Target, the GST C-terminal domain of a putative elongation factor 1 gamma homolog from Saccharomyces cerevisiae: DFKTRADILRWESLSNSDFLNEVCEVFFPLIGVKPYNATEFKAARENVDTIVSLYEKRLKKQQYLVCDDHETLADLISAAAFSLGFISFFDETWRSKHPEVTRWFNRVIKSRFFEGEFESFKMCETEMQPIK

Starting nanobody (VHH): QVQLQESGGGLVQPGGSLRLSCAASGFTGDPLFMNWVRQAPGEGREWVSSIFSLVGKAYYADSVKGRFTIARDNVKNTLYLLMDSLKSDDTAVYYCARLDLNDVKPNSDFDSWGQGTQVTVSS

In silico complex, binder last:
Amino acid sequence: DFKTRADILRWESLSNSDFLNEVCEVFFPLIGVKPYNATEFKAARENVDTIVSLYEKRLKKQQYLVCDDHETLADLISAAAFSLGFISFFDETWRSKHPEVTRWFNRVIKSRFFEGEFESFKMCETEMQPIK
Amino acid sequence: QVQLQESGGGLVQPGGSLRLSCAASGFTGDPLFMNWVRQAPGEGREWVSSIFSLVGKAYYADSVKGRFTIARDNVKNTLYLLMDSLKSDDTAVYYCARLDLNDVKPNSDFDSWGQGTQVTVSS
Repeated sequence: DFKTRADILRWESLSNSDFLNEVCEVFFPLIGVKPYNATEFKAARENVDTIVSLYEKRLKKQQYLVCDDHETLADLISAAAFSLGFISFFDETWRSKHPEVTRWFNRVIKSRFFEGEFESFKMCETEMQPIK
Repeated sequence: QVQLQESGGGLVQPGGSLRLSCAASGFTGDPLFMNWVRQAPGEGREWVSSIFSLVGKAYYADSVKGRFTIARDNVKNTLYLLMDSLKSDDTAVYYCARLDLNDVKPNSDFDSWGQGTQVTVSS
């Protein structure tokens, strides 16, 4: 219905614009694709956590971002963005502070829509350090 | 088993355009993170652009932003780099590369690389 479609677009937009951009500002220096800048890196880390709080709050109320009982495109797109964090800087300490997002992510990456792309996915135990 | 093969390089005048292609095969699912990296003579590898296939979101190095466009054709499973307003500084071997999000490595050390295609910008 219209309301469900509007919610999908809203969460998809957040993930595709604001969240993915900030995650990449952390991820790219961690893997050496872009140079490390301490000020920008710290700001991006803070912005990521601010945005994640919106996901954590939503997922305390329901299993998926838009619907309670099944995934939508919003979940798939968002999980792809989150995977960059979970592989590199959403470590065990971070995950203990964000249990609903972590539980949600583990559920969504098992979706057959990913066709095994995350079959051997392992979350980082300790956050990666940027190459200085 | 993943195989990447670049094509479309060549000699072009400054200000000219080229389209590079990278054919991907041997995969079991859609690669989520595909990249272009270049290496000029006597220099290290320089990241050029990335695309996250599921969302279609593209990122560019500052040196090429506004001039290059990365794109993927999901039907043909082909990665493209559309290069406009080429400069002599763009002369390099261009590689497509895949980052496996199950095994992230530091230093832009991607898990699969093509053989490269030469782009030469000369007046």

The site was largely hydrophobic. Target helices supplied L20, C24, F27, F28, I31, A80, L84 and I87, and loops added V33, F114, F118, M128 and I131. The target's N16, N21, E117 and S120 offered polar contacts. Numbering is sequential along each chain and follows no antibody scheme. All structures and outcomes here were computed, and none was measured in the lab.

## Variant 1: S108L

In CDR3 of the starting design, S108 made a backbone-to-backbone hydrogen bond with target I31. With leucine there, the nanobody was a better predicted binder, and the edit was carried forward. L108 kept the bond and laid its side chain against target G32 and V33. Covering this nonpolar patch probably outweighed the contacts lost elsewhere, including a hydrogen bond from binder N102 to the backbone of target E117.

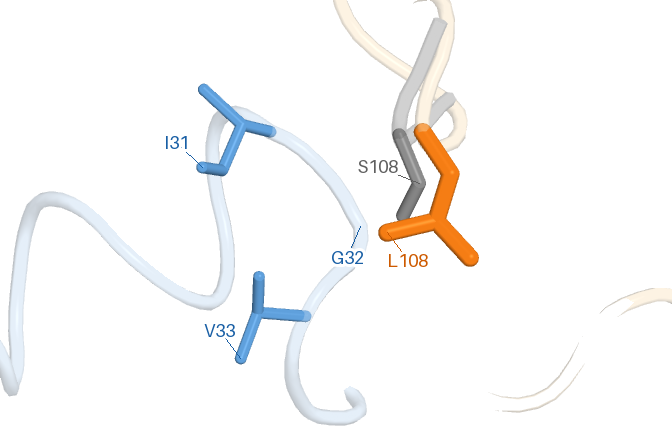
S108L beside target I31, G32 and V33, with the old side chain in gray, the new one in orange and target residues in blue. Here and below, any dashes link polar atoms that lie close in one sampled model; the text goes by what most predictions agree on, which may be fewer bonds.

## Variant 2: K57R

K57 in CDR2, which rested against target L20, became arginine. The variant scored level with the best design so far and was not kept. R57 still touched L20 and added a hydrogen bond to target N21. Such a bond may gain little when both partners must give up water to form it.

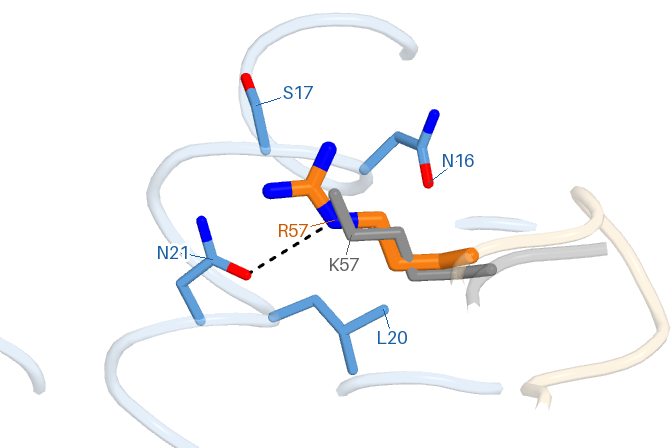
K57R with target N16, S17, L20 and N21.

## Variant 3: D30N

This edit removed the negative charge of CDR1 residue D30, which only grazed target E117. The prediction hardly moved, so aspartate stayed. N30 was just as peripheral, which suggests there was little repulsion to relieve. Elsewhere, binder L101 reached target F118 and F121, while binder F33 lost target F27.

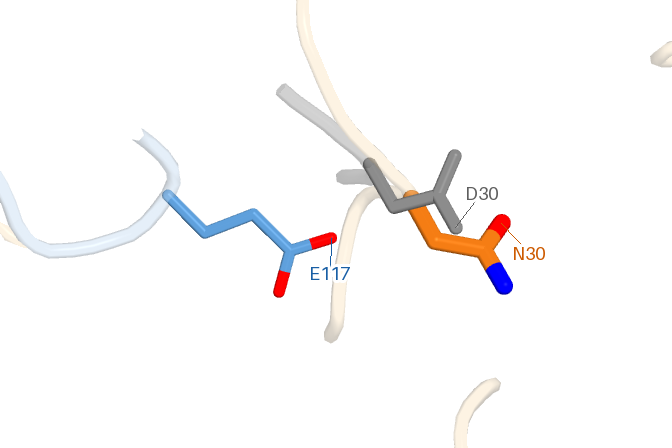
D30N and target E117.

## Variant 4: N102H

Histidine replaced N102, a CDR3 residue that touched target S120 and hydrogen-bonded to the backbone of target F121. It came out neither ahead nor behind and was set aside. H102 kept the S120 contact without the hydrogen bond, so that bond was probably contributing little.

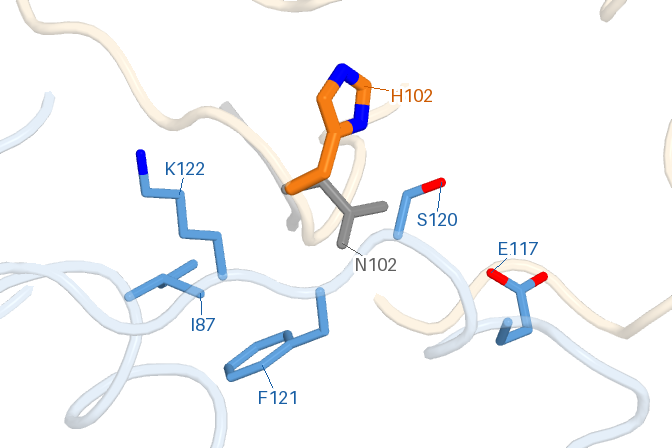
N102H among target I87, E117, S120, F121 and K122.

## Variant 5: K57P/N102D

Proline replaced K57, next to target L20, and aspartate replaced N102, next to target S120 and the F121 backbone. The pair underperformed the best design so far in silico and was dropped. P57 still touched L20, D102 hydrogen-bonded to S120 in place of F121, and binder L54 lost target F113. Proline could have strained CDR2, and aspartate lacks asparagine's side-chain donor, but this variant alone could not separate the two effects.

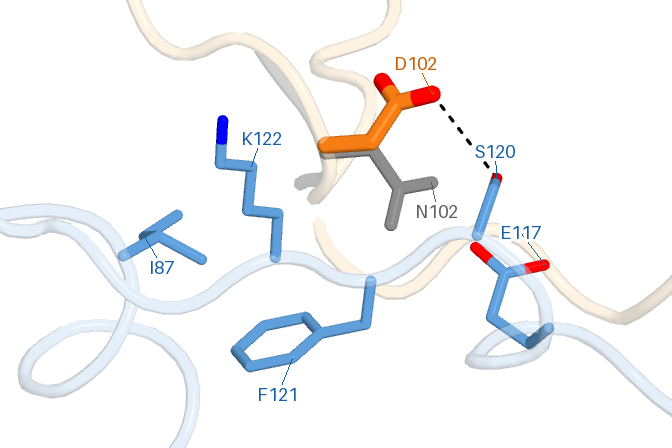
The N102D edit with target I87, E117, S120, F121 and K122.

## Variant 6: K105H

K105 in CDR3, in only glancing contact with target I31 and M128, was changed to histidine. Predicted binding was about the same, and lysine was retained. H105 engaged those residues no more closely, as would fit a position at the fringe of the interface. Binder F33 and F52 lost touch with target F27 and L84, respectively, at no evident cost.

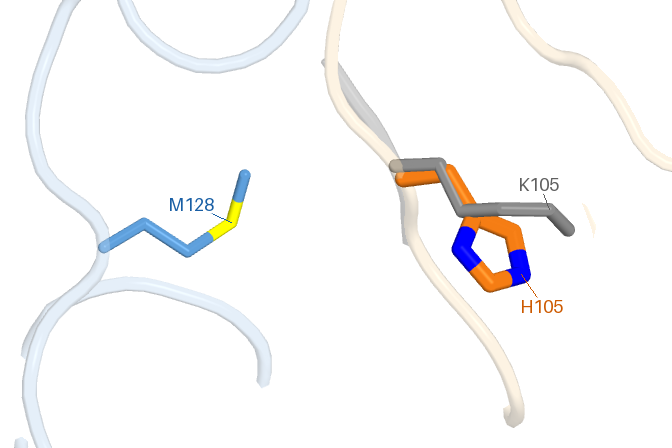
K105H and target M128.

## Variant 7: L54I

L54 in CDR2 lay against target I77 and F113 and was swapped for its isomer, isoleucine. The result was a near tie with the best design so far, which stayed in place. I54 met target L76, I77 and A80. Among other shifts, binder T28 gained a hydrogen bond to the backbone of target E115. Moving the side chain's branch point seemingly traded one hydrophobic fit for a comparable one.

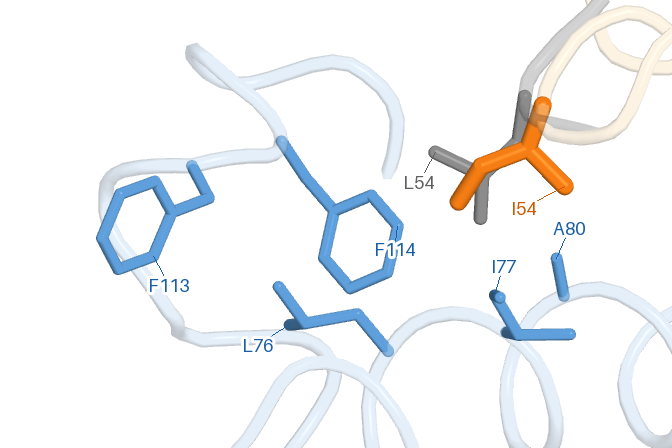
L54I with target L76, I77, A80, F113 and F114.

## Variant 8: K57P

Here proline replaced K57, the neighbor of target L20, with no accompanying edit. This variant scored below the best design so far and was discarded. As in variant 5, P57 kept the L20 contact and binder L54 lost target F113. Proline was therefore enough to cause a setback without N102D. Since arginine was tolerated here, a likely cause was proline's rigid backbone and missing amide hydrogen disturbing CDR2.

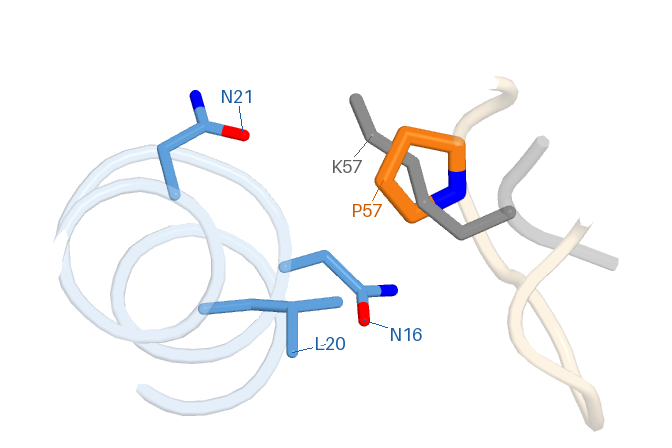
K57P with target N16, L20 and N21.

## Variant 9: N107G

N107 in CDR3, whose backbone hydrogen-bonded to that of target I31, was cut back to glycine. This made no real difference in silico, and the edit was not adopted. G107 formed the same bond, which needs no side chain and was probably the main contribution of this position. Binder W47 picked up target F28, while binder V104 lost target M128.

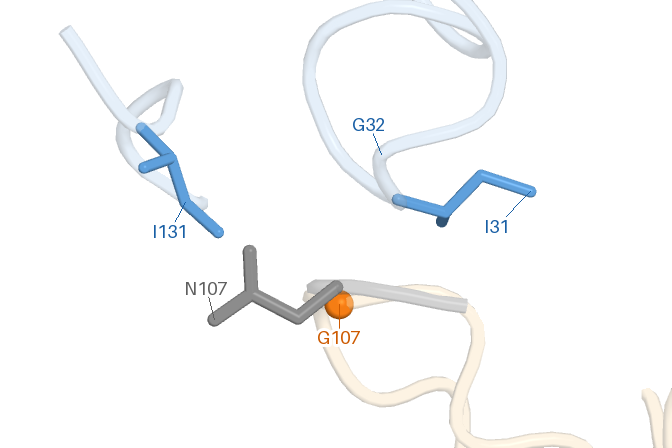
N107G with target I31, G32 and I131.

## Variant 10: N102M

Methionine took the place of N102, which contacted target S120 and the F121 backbone. The variant ranked alongside the best design so far and did not replace it. M102 touched S120 but made no hydrogen bond, and binder L101 and F110 gained contacts with target F121 and I31, respectively. Taken with the histidine result, this suggested a tolerant position.

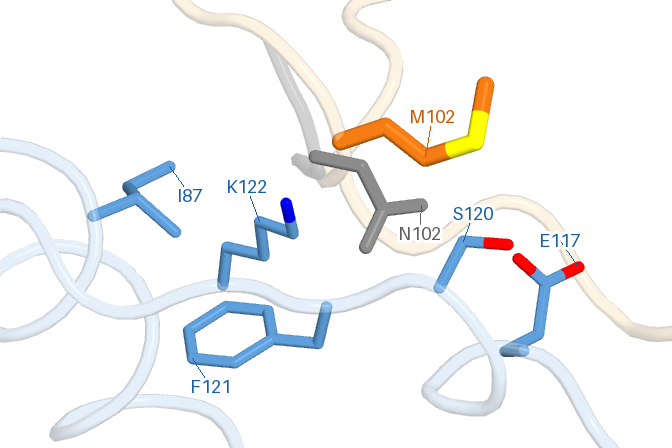
N102M among target I87, E117, S120, F121 and K122.

## Variant 11: L32H

L32 in CDR1 sat against target E117 and F118 and was changed to histidine. The variant came out ahead in the prediction, making L32H/S108L the best design so far.

H32 itself had no stable contact with the target. Instead, binder P31 took over E117 and F118, and binder F33 reached target L84. Some CDR2 contacts disappeared, including the hydrogen bond from binder Y59 to target N21. The benefit was probably indirect: a more polar residue at position 32 may have let CDR1 settle so that its neighbors fitted better.

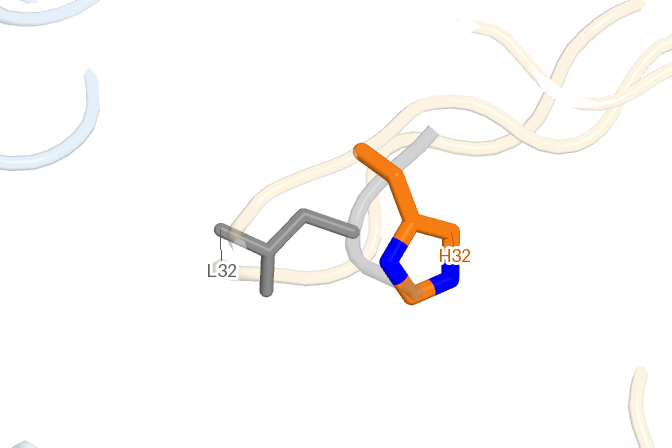
L32H with the old binder laid onto the new pose and no target residue close enough to be drawn.

## Variant 12: F52I

F52 in CDR2, by now nestled against target A80 and L84, became isoleucine. That gave a poorer predicted binder than the best design so far, so phenylalanine stayed. I52 lost both partners and touched target L20 instead. The shorter, branched side chain apparently could not fill the space occupied by the ring. Gains nearby, including the return of the bond between binder Y59 and target N21, did not compensate.

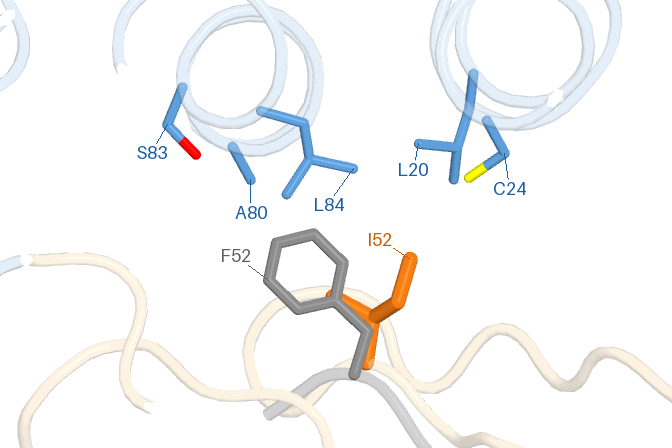
F52I with target L20, C24, A80, S83 and L84.

## Variant 13: P106G

Glycine replaced P106, a CDR3 residue leaning on target M128. The ranking was essentially unchanged, and proline was kept. G106 only brushed target L30, I31, M128 and I131. Neither the ring's contact nor its stiffness seemed essential at this point in the loop.

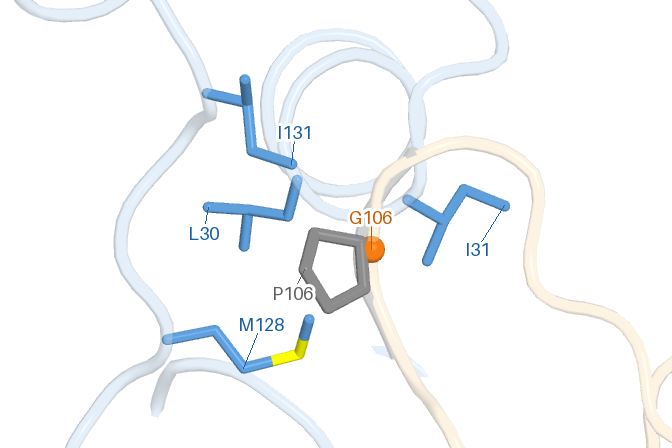
P106G with target L30, I31, M128 and I131.

## Variant 14: P31I/N102T

P31, against target E117 and F118, became isoleucine, and N102, against target S120, became threonine. Together they scored on a par with the best design so far, and neither was carried forward. Both new residues kept those contacts, and the backbones of binder I31 and D30 gained hydrogen bonds to E117. However, the negative charge of D30 also came close to that of E117, which may have offset the new bonds.

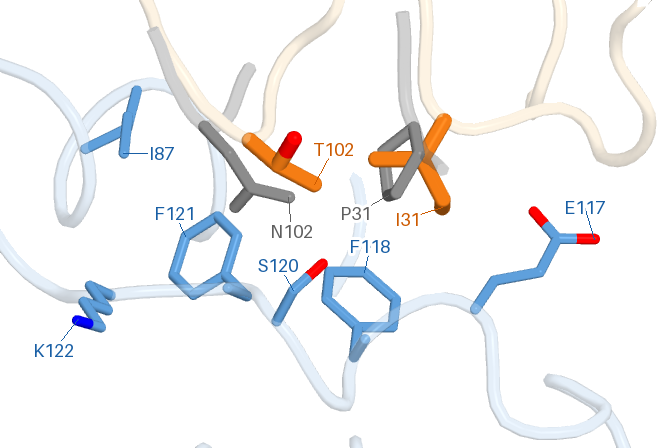
P31I/N102T with target I87, E117, F118, S120, F121 and K122.

## Variant 15: K57R

Arginine was tried again in the design carrying H32, where K57 hydrogen-bonded to target N21 and the backbone of target N16. Predicted binding held steady, and lysine remained. R57 preserved both bonds and added contact with target L20. Either long, positively charged donor appeared able to serve this polar spot.

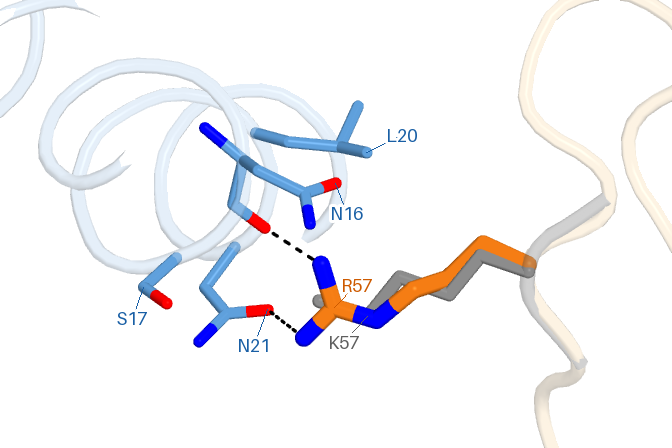
K57R in the H32 background, with target N16, S17, L20 and N21.

## Variant 16: F33Y/K57Q

F33 in CDR1, set among target F27, F28 and L84, became tyrosine, while K57, bonded to target N16 and N21, became glutamine. This variant fell far behind the best design so far in the prediction and was rejected.

Y33 kept the same neighbors, whereas Q57 lost both hydrogen bonds and rested on target L20. Placing a hydroxyl in a hydrophobic cluster can be costly, and the shorter, neutral glutamine may have been unable to stand in for lysine. Neither edit was tested alone, so either or both could have been responsible.

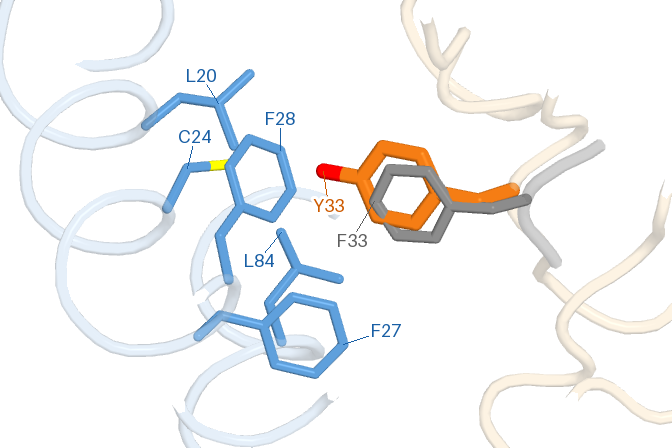
The F33Y edit with target L20, C24, F27, F28 and L84.

## Variant 17: D30S/V104T

Serine replaced D30, which lightly touched target E117, and threonine replaced CDR3 residue V104, which contacted target F27, I87 and M128. The pair outperformed the best design so far in silico, and both edits were kept.

S30 remained marginal to E117, and T104 held F27 and M128 but lost I87, so the contacts did not explain the gain. Removing a negative charge near E117 might have helped, although D30N had made no difference in an earlier background. Neither edit could be credited separately.

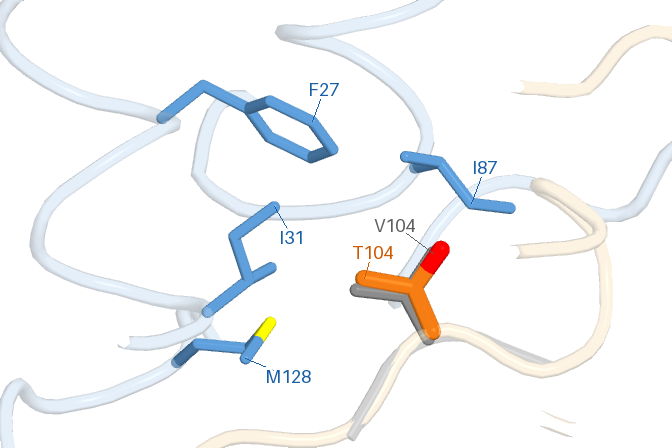
The V104T edit with target F27, I31, I87 and M128.

## The resulting design and what the target favors

The best design overall was variant 17, which carried D30S/L32H/V104T/S108L. It was a far better predicted binder than the start, and its interface was modelled with confidence.

Final sequence: QVQLQESGGGLVQPGGSLRLSCAASGFTGSPHFMNWVRQAPGEGREWVSSIFSLVGKAYYADSVKGRFTIARDNVKNTLYLLMDSLKSDDTAVYYCARLDLNDTKPNLDFDSWGQGTQVTVSS

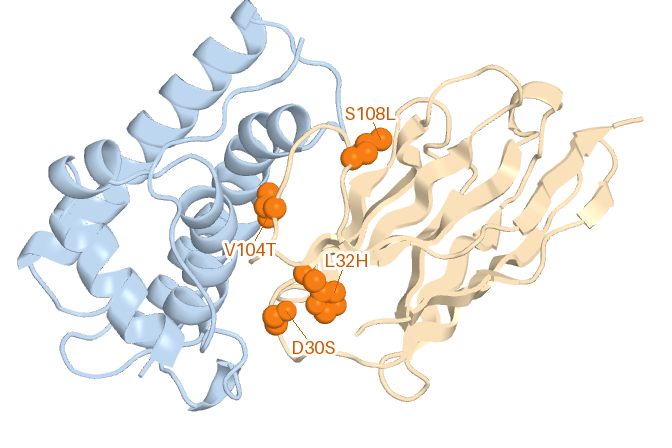
The whole final complex, with the target in pale blue, the binder in pale orange and side chains that differ from the start as orange spheres.

The predictions favored a binder that covered the target's helices with hydrophobic side chains. Binder F33 lay on target F27, F28 and L84, and binder F52 on target A80 and L84, where phenylalanine did better than isoleucine. Binder L54, Y59, L99 and L101 extended that surface, with isoleucine serving about equally well at 54.

Around this core, the backbones of binder positions 107 and 108 bonded to target I31, and leucine was preferred to serine at 108, beside target G32 and V33. Binder position 57 suited lysine or arginine, both able to reach target N16 and N21. More hydrophobicity was not always preferred: the models favored histidine over leucine at binder position 32, and S30 with T104 as a pair. Binder positions 102, 105 and 106 tolerated the single edits tried, as did 107.

What the predictions argued against was proline at binder position 57, isoleucine in place of the ring at 52 and, most strongly, the combination F33Y/K57Q.